The target is the PadR N-terminal domain-containing protein, a transcription regulator, and the sequence used may cover only one domain. Its site combines a helical surface with a loop rich in proline and arginine.

Target sequence: MTNIRLTKPTMAVLEALFGSTPDAPAWGLSICRQADLGPGTVYPILDRLLERGWVRSWDEEDAHPGRPARRFYEFTGAGRHQAREALEARAARRARFSLRPTGGAA

Starting minibinder, 91 residues: MSSEERDLEIMLRLIRRLRRAYRRNRRPSEEDIRDLAELARLFEKWDRLGLIIPPELFDAAWELFYYFRKFTGRLFLPDEVIERQIRRLAQ

Predicted structure:
């Protein structure tokens, strides 16, 4: 089973996917640009997200004949929820180290 | 037509052929490997000349290089070529 570790590159890819819309779906190079990462880093992350079922992909239909069809990626419904929860859980863990109670009560 | 337009037509033809092999989800033939090598050669030529590969074409080619890497044991393009093209596209 492929676990999704929330490394900085993985979080950047997830943020790019969150920023995509049905009218402007994410594709390989657009994700690279938004995440500020090379395709050698982005594509392995996308493979893991696909394997875990967090994202799905499909090829552009009616692509201009002078260029190749793009491959689009989007969250599955379950994947969007799982990704958001994982990011929130990570943020909560980091916030706990920064906001320690100072009072004498537990 | 210009040399650059001819190169682009060749790149697109190679991508289309390689995508058929990709869709079969099978080991690449010797012809597929020659097509990958020629596509990489054209990318290296354009990199050397400072020419910008259209974004959709770059992305499609990269996907094919990455996909077929598991059969060929190598990525046909060096990271430096890829990084330069990304920088050029960002300008």

The binder's helix 1 lies along the target loop from Pro65 to Arg70. Helix 3 reaches from that loop to target Leu29, Pro39 and Tyr43, and helix 4 also meets Pro39. All structures and outcomes here are computational predictions, and none comes from an assay. Each variant is compared with the incumbent, the best design so far.

## E56Q

Q: What happens when E56Q removes a negative charge from binder helix 3?

A: The variant ranks worse. Glu56 rests against target Trp27, Arg67 and Arg70, where an acid may complement the arginines. The glutamine variant yields no reliable pose, so its contacts cannot be compared.

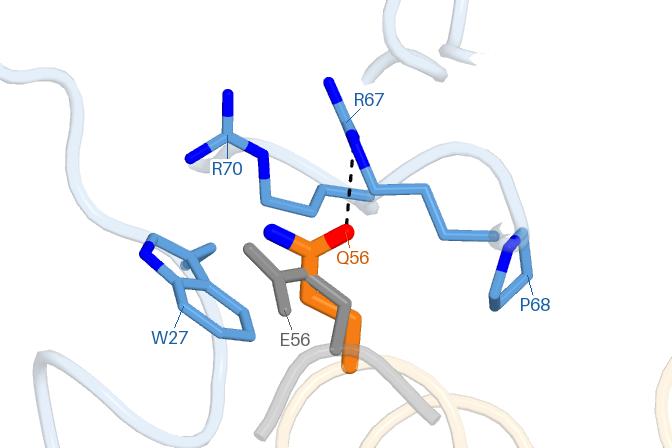
E56Q beside target Trp27, Arg67, Pro68 and Arg70, with the old side chain gray, the new one orange and target residues blue. Dashes in these pictures mark polar contacts in a single prediction; only those that persist from model to model count as bonds in the text.

## R23K

Q: Does R23K, exchanging one basic residue for another in helix 1, matter?

A: It ranks about the same, and the incumbent stays. Both side chains only graze target Asp59, which suggests that little depends on the choice.

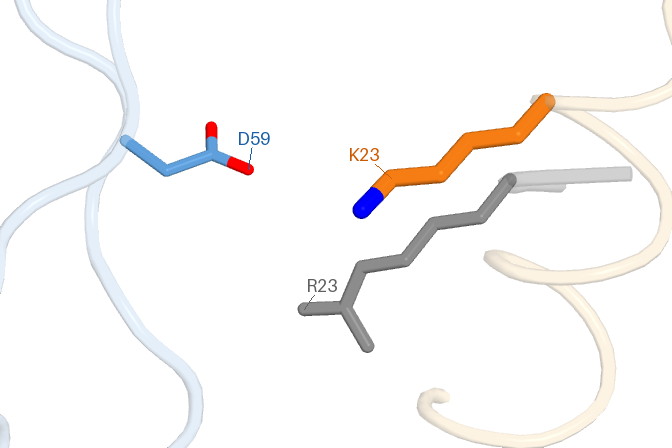
R23K near target Asp59.

## I86M

Q: How does I86M, in helix 4, fare?

A: The swap is computed to be favorable and is carried forward. Ile86 touches target Pro39, while the longer, unbranched methionine reaches Leu29 as well, probably covering this hydrophobic patch more fully. Elsewhere, binder Glu63 gains packing against target Tyr43.

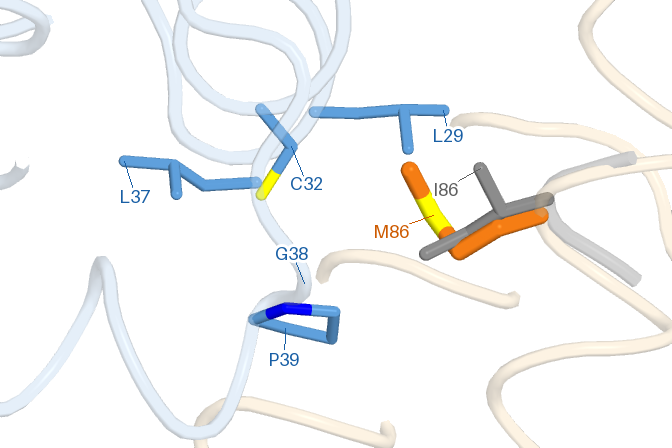
I86M with target Leu29, Cys32, Leu37, Gly38 and Pro39.

## R19L

Q: What follows when R19L puts a hydrophobic residue in helix 1?

A: This variant ranks far worse. Arg19 hydrogen-bonds to the backbone of target Ala69, which a leucine side chain cannot do. That loss is a plausible cause, though the variant cannot be placed with confidence.

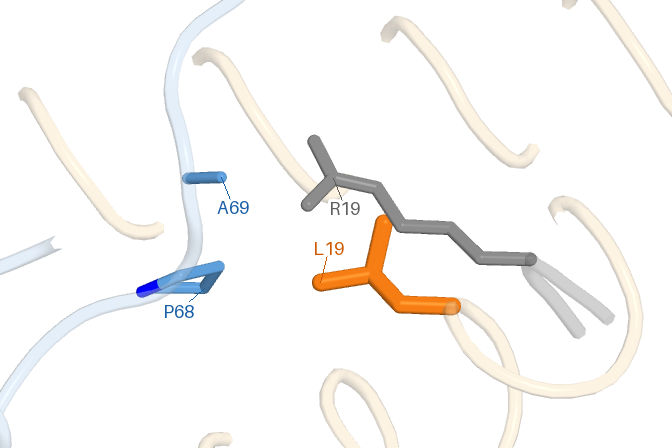
R19L beside target Pro68 and Ala69.

## E63Q

Q: What does E63Q, turning a helix 3 acid into an amide, do?

A: It ranks better and becomes the incumbent. Glu63 forms a salt bridge with target Arg71. Gln63 gives that up, keeps its packing against target Tyr43 and adds a hydrogen bond to it. A neutral residue apparently suits this spot better, perhaps because it costs less to strip of water.

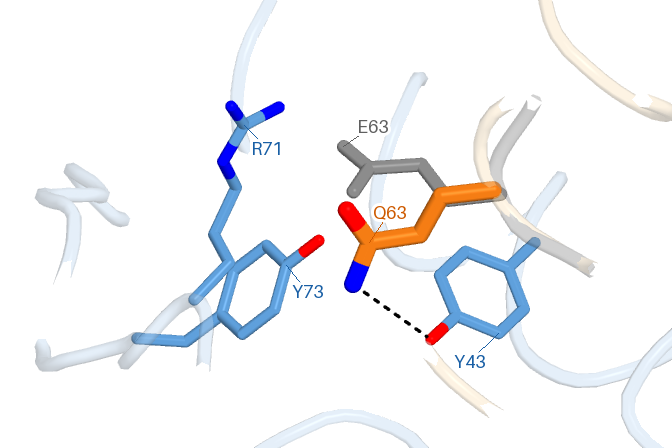
E63Q with target Tyr43, Arg71 and Tyr73.

## Q63M

Q: And if Q63M makes the same position nonpolar?

A: The ranking is essentially unchanged, so Gln63 stays. Methionine loses the hydrogen bond but lies against both Tyr43 and Arg71 of the target, so packing may compensate.

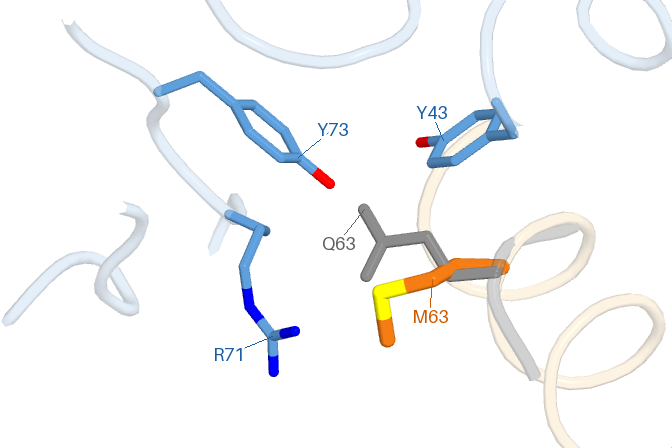
Q63M with target Tyr43, Arg71 and Tyr73.

## E56S

Q: How does a short polar side chain serve in helix 3, with E56S?

A: It is computed to be strongly unfavorable. Glu56 spans target Trp27, Arg67, Pro68 and Arg70, whereas serine reaches only Arg70. Binder Gln63 also loses its hydrogen bond to target Tyr43. Lost reach probably matters, although the charge goes too.

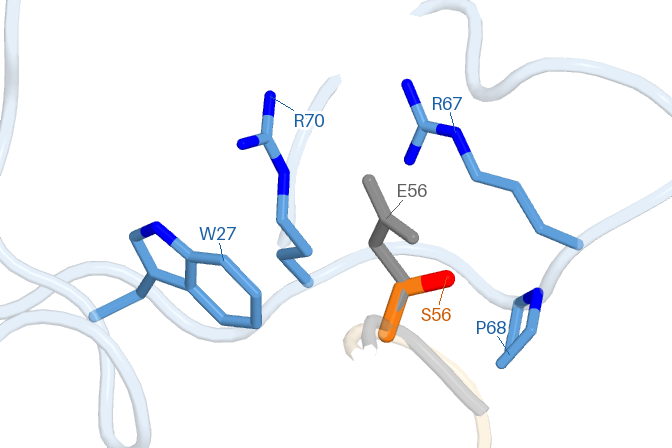
E56S with target Trp27, Arg67, Pro68 and Arg70.

## R19I

Q: What about R19I, which puts a beta-branched residue in helix 1?

A: The variant ranks worse. The hydrogen bond to the backbone of target Ala69 disappears, and isoleucine finds no lasting contact. Binder Ile15 now touches target Pro68, but this apparently does not repay the loss.

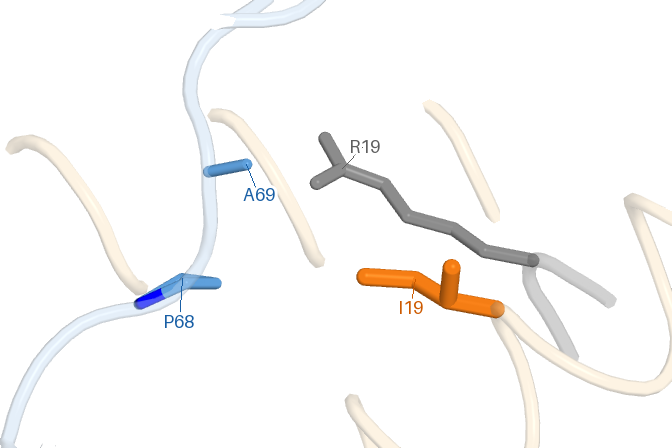
R19I beside target Pro68 and Ala69.

## Y66R

Q: What results when Y66R trades a helix 3 ring for a positive charge?

A: The design ranks far worse. Tyr66 sits against target Tyr43 and Pro44 and hydrogen-bonds to Asp47. Arg66 instead pairs with target Asp36, and the binder adopts a different pose. The ring may help hold the original arrangement.

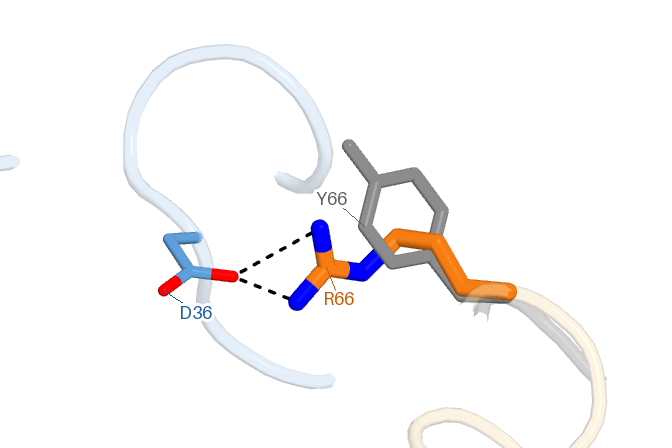
Y66R and target Asp36, with the old binder laid onto the new pose.

## D59H

Q: Where does D59H, in the binder's helix 3, rank?

A: It ranks worse. Binder Asp59 contacts target Trp27 and hydrogen-bonds to Tyr43 and the Leu29 backbone. Histidine keeps the Tyr43 bond and touches Gly28, Leu29 and Cys32, but loses the backbone bond. New salt bridges form elsewhere, while binder Gln63 and Tyr66 lose hydrogen bonds. The larger ring seems to disturb a network that aspartate fits.

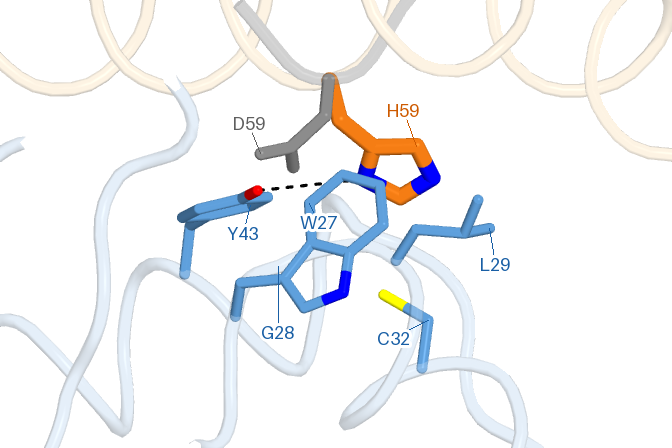
D59H with target Trp27, Gly28, Leu29, Cys32 and Tyr43.

## R16I

Q: What is the effect of R16I, removing a charge from helix 1?

A: The swap is computed to be neutral and is not kept. Arg16 bonds to the backbone of target Pro65 in the starting design, but in the incumbent it only brushes Pro65 and Arg67. Isoleucine makes no consistent contact, and apparently little is lost.

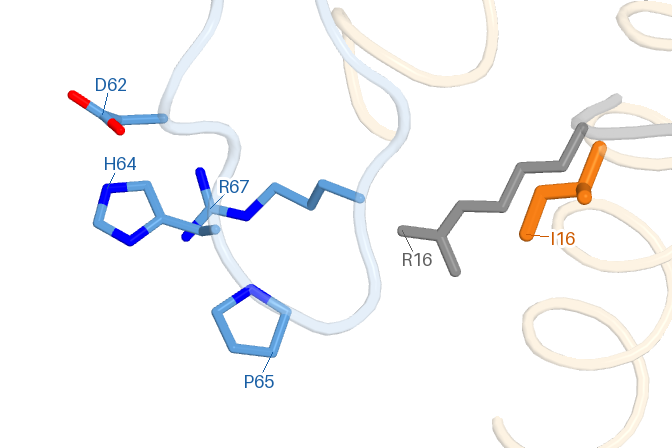
R16I near target Asp62, His64, Pro65 and Arg67.

## L12A

Q: How does the design respond when L12A shortens a helix 1 side chain?

A: It ranks far worse. Leu12 nestles against target Gly66, Arg67 and Pro68, and the alanine variant has no dependable pose. A methyl group is probably too small to cover that stretch of loop.

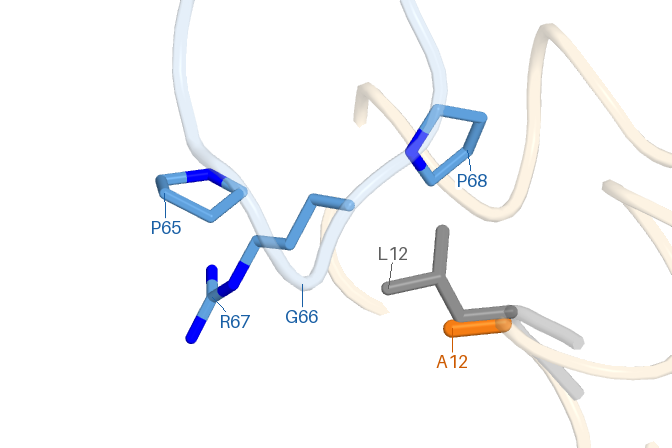
L12A with target Pro65, Gly66, Arg67 and Pro68.

## L57F

Q: What comes of L57F, which adds an aromatic ring to helix 3?

A: The variant ranks better and takes over as incumbent. Leu57 touches only target Pro68, while phenylalanine covers Arg67 too, and binder Ile15 also settles against Pro68. Broader packing on the loop seems to outweigh the loss of Gln63's hydrogen bond to target Tyr43.

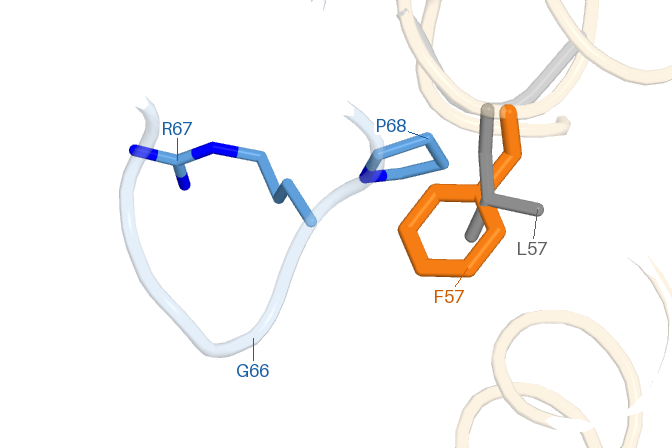
L57F with target Gly66, Arg67 and Pro68.

## E56Q in a new background

Q: How does E56Q fare in a binder carrying I86M+E63Q+L57F?

A: This time it ranks about level, and Glu56 stays. Glutamine loses a salt bridge to target Arg67, but still lies against Arg67 and Arg70 and adds Trp27. The same swap is unfavorable in the starting design, so the intervening changes may together make the charge dispensable.

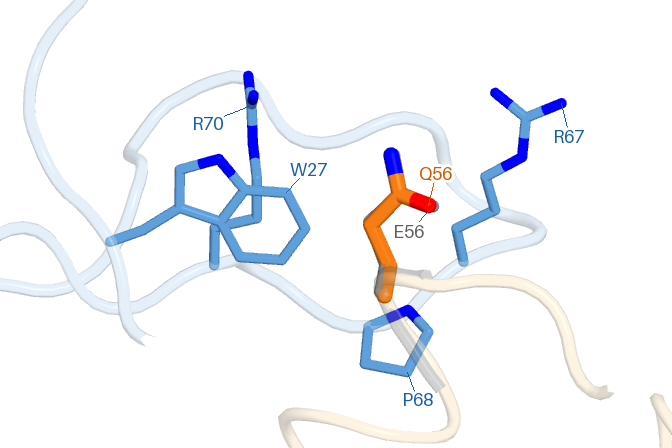
E56Q with target Trp27, Arg67, Pro68 and Arg70.

## F58I

Q: What changes when F58I takes a ring out of helix 3?

A: The ranking hardly moves, and Phe58 is retained. Phenylalanine meets target Leu29 and Pro39, while isoleucine keeps only Leu29. Other binder residues also cover Pro39, which may explain the tolerance.

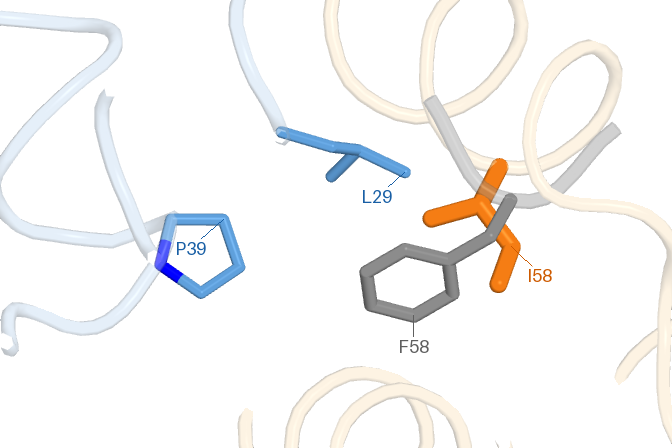
F58I beside target Leu29 and Pro39.

## R13E

Q: Does reversing a helix 1 charge with R13E make a difference?

A: It ranks about the same and is not adopted. Neither side chain holds a contact with the target, consistent with a position outside the interface.

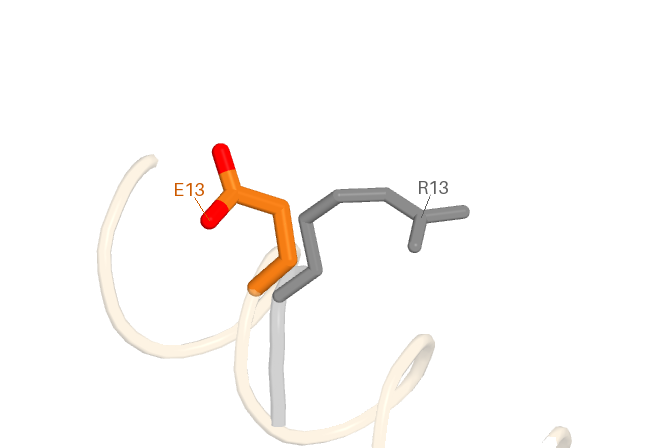
R13E, with no target residue close enough to be drawn.

## W62M

Q: What happens when W62M replaces a bulky helix 3 ring with a flexible chain?

A: The swap is computed to be strongly favorable and is kept. Trp62 contacts target Pro39, Gly40 and Tyr43, and methionine retains Pro39 and Tyr43. Binder Tyr66 now reaches target Pro39 and Gly40, and binder Asp59 gains a hydrogen bond to the backbone of target Arg71. The slimmer side chain probably lets its neighbors seat more closely.

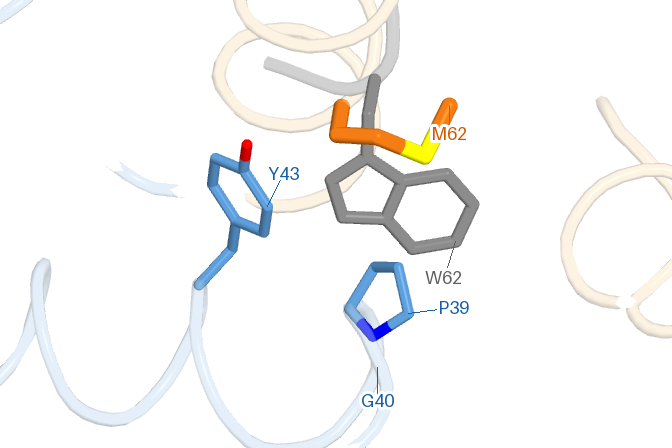
W62M with target Pro39, Gly40 and Tyr43.

## What the target wants

The best design carries I86M+E63Q+L57F+W62M and ranks far better than the start, with a confidently predicted interface.

Final sequence: MSSEERDLEIMLRLIRRLRRAYRRNRRPSEEDIRDLAELARLFEKWDRLGLIIPPEFFDAAMQLFYYFRKFTGRLFLPDEVIERQMRRLAQ

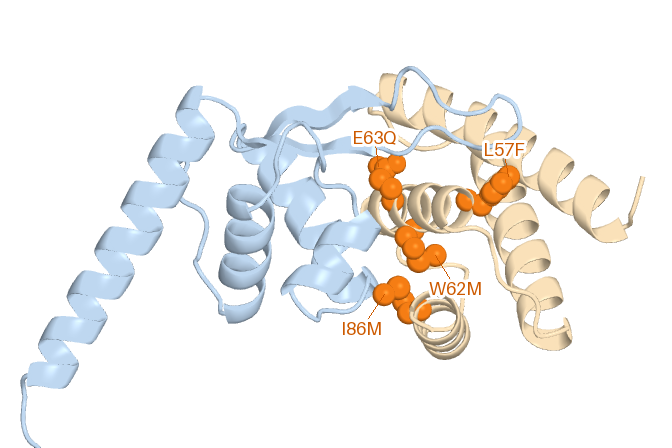
The whole final complex, with the target pale blue, the binder pale orange and side chains that differ from the start as orange spheres.

At the target loop around Pro68, the predictions favor substantial hydrophobic side chains, binder Leu12 and Phe57, together with Arg19 bonding to the loop's backbone. Binder position 56 does best with a long polar side chain, and the value of its charge depends on the background.

On the target surface formed by Leu29, Pro39 and Tyr43, they favor flexible methionines at binder positions 62 and 86, the ring of Tyr66, a compact hydrogen-bonding Asp59, and neutral glutamine or methionine at 63. Binder positions 13, 16, 23 and 58 tolerate the swaps tried.

The predictions argue against shrinking binder residues 12 or 56, making 19 aliphatic, or placing histidine at 59 or arginine at 66. Size has to fit the place: a larger side chain is favored at 57, and one slimmer than tryptophan at 62.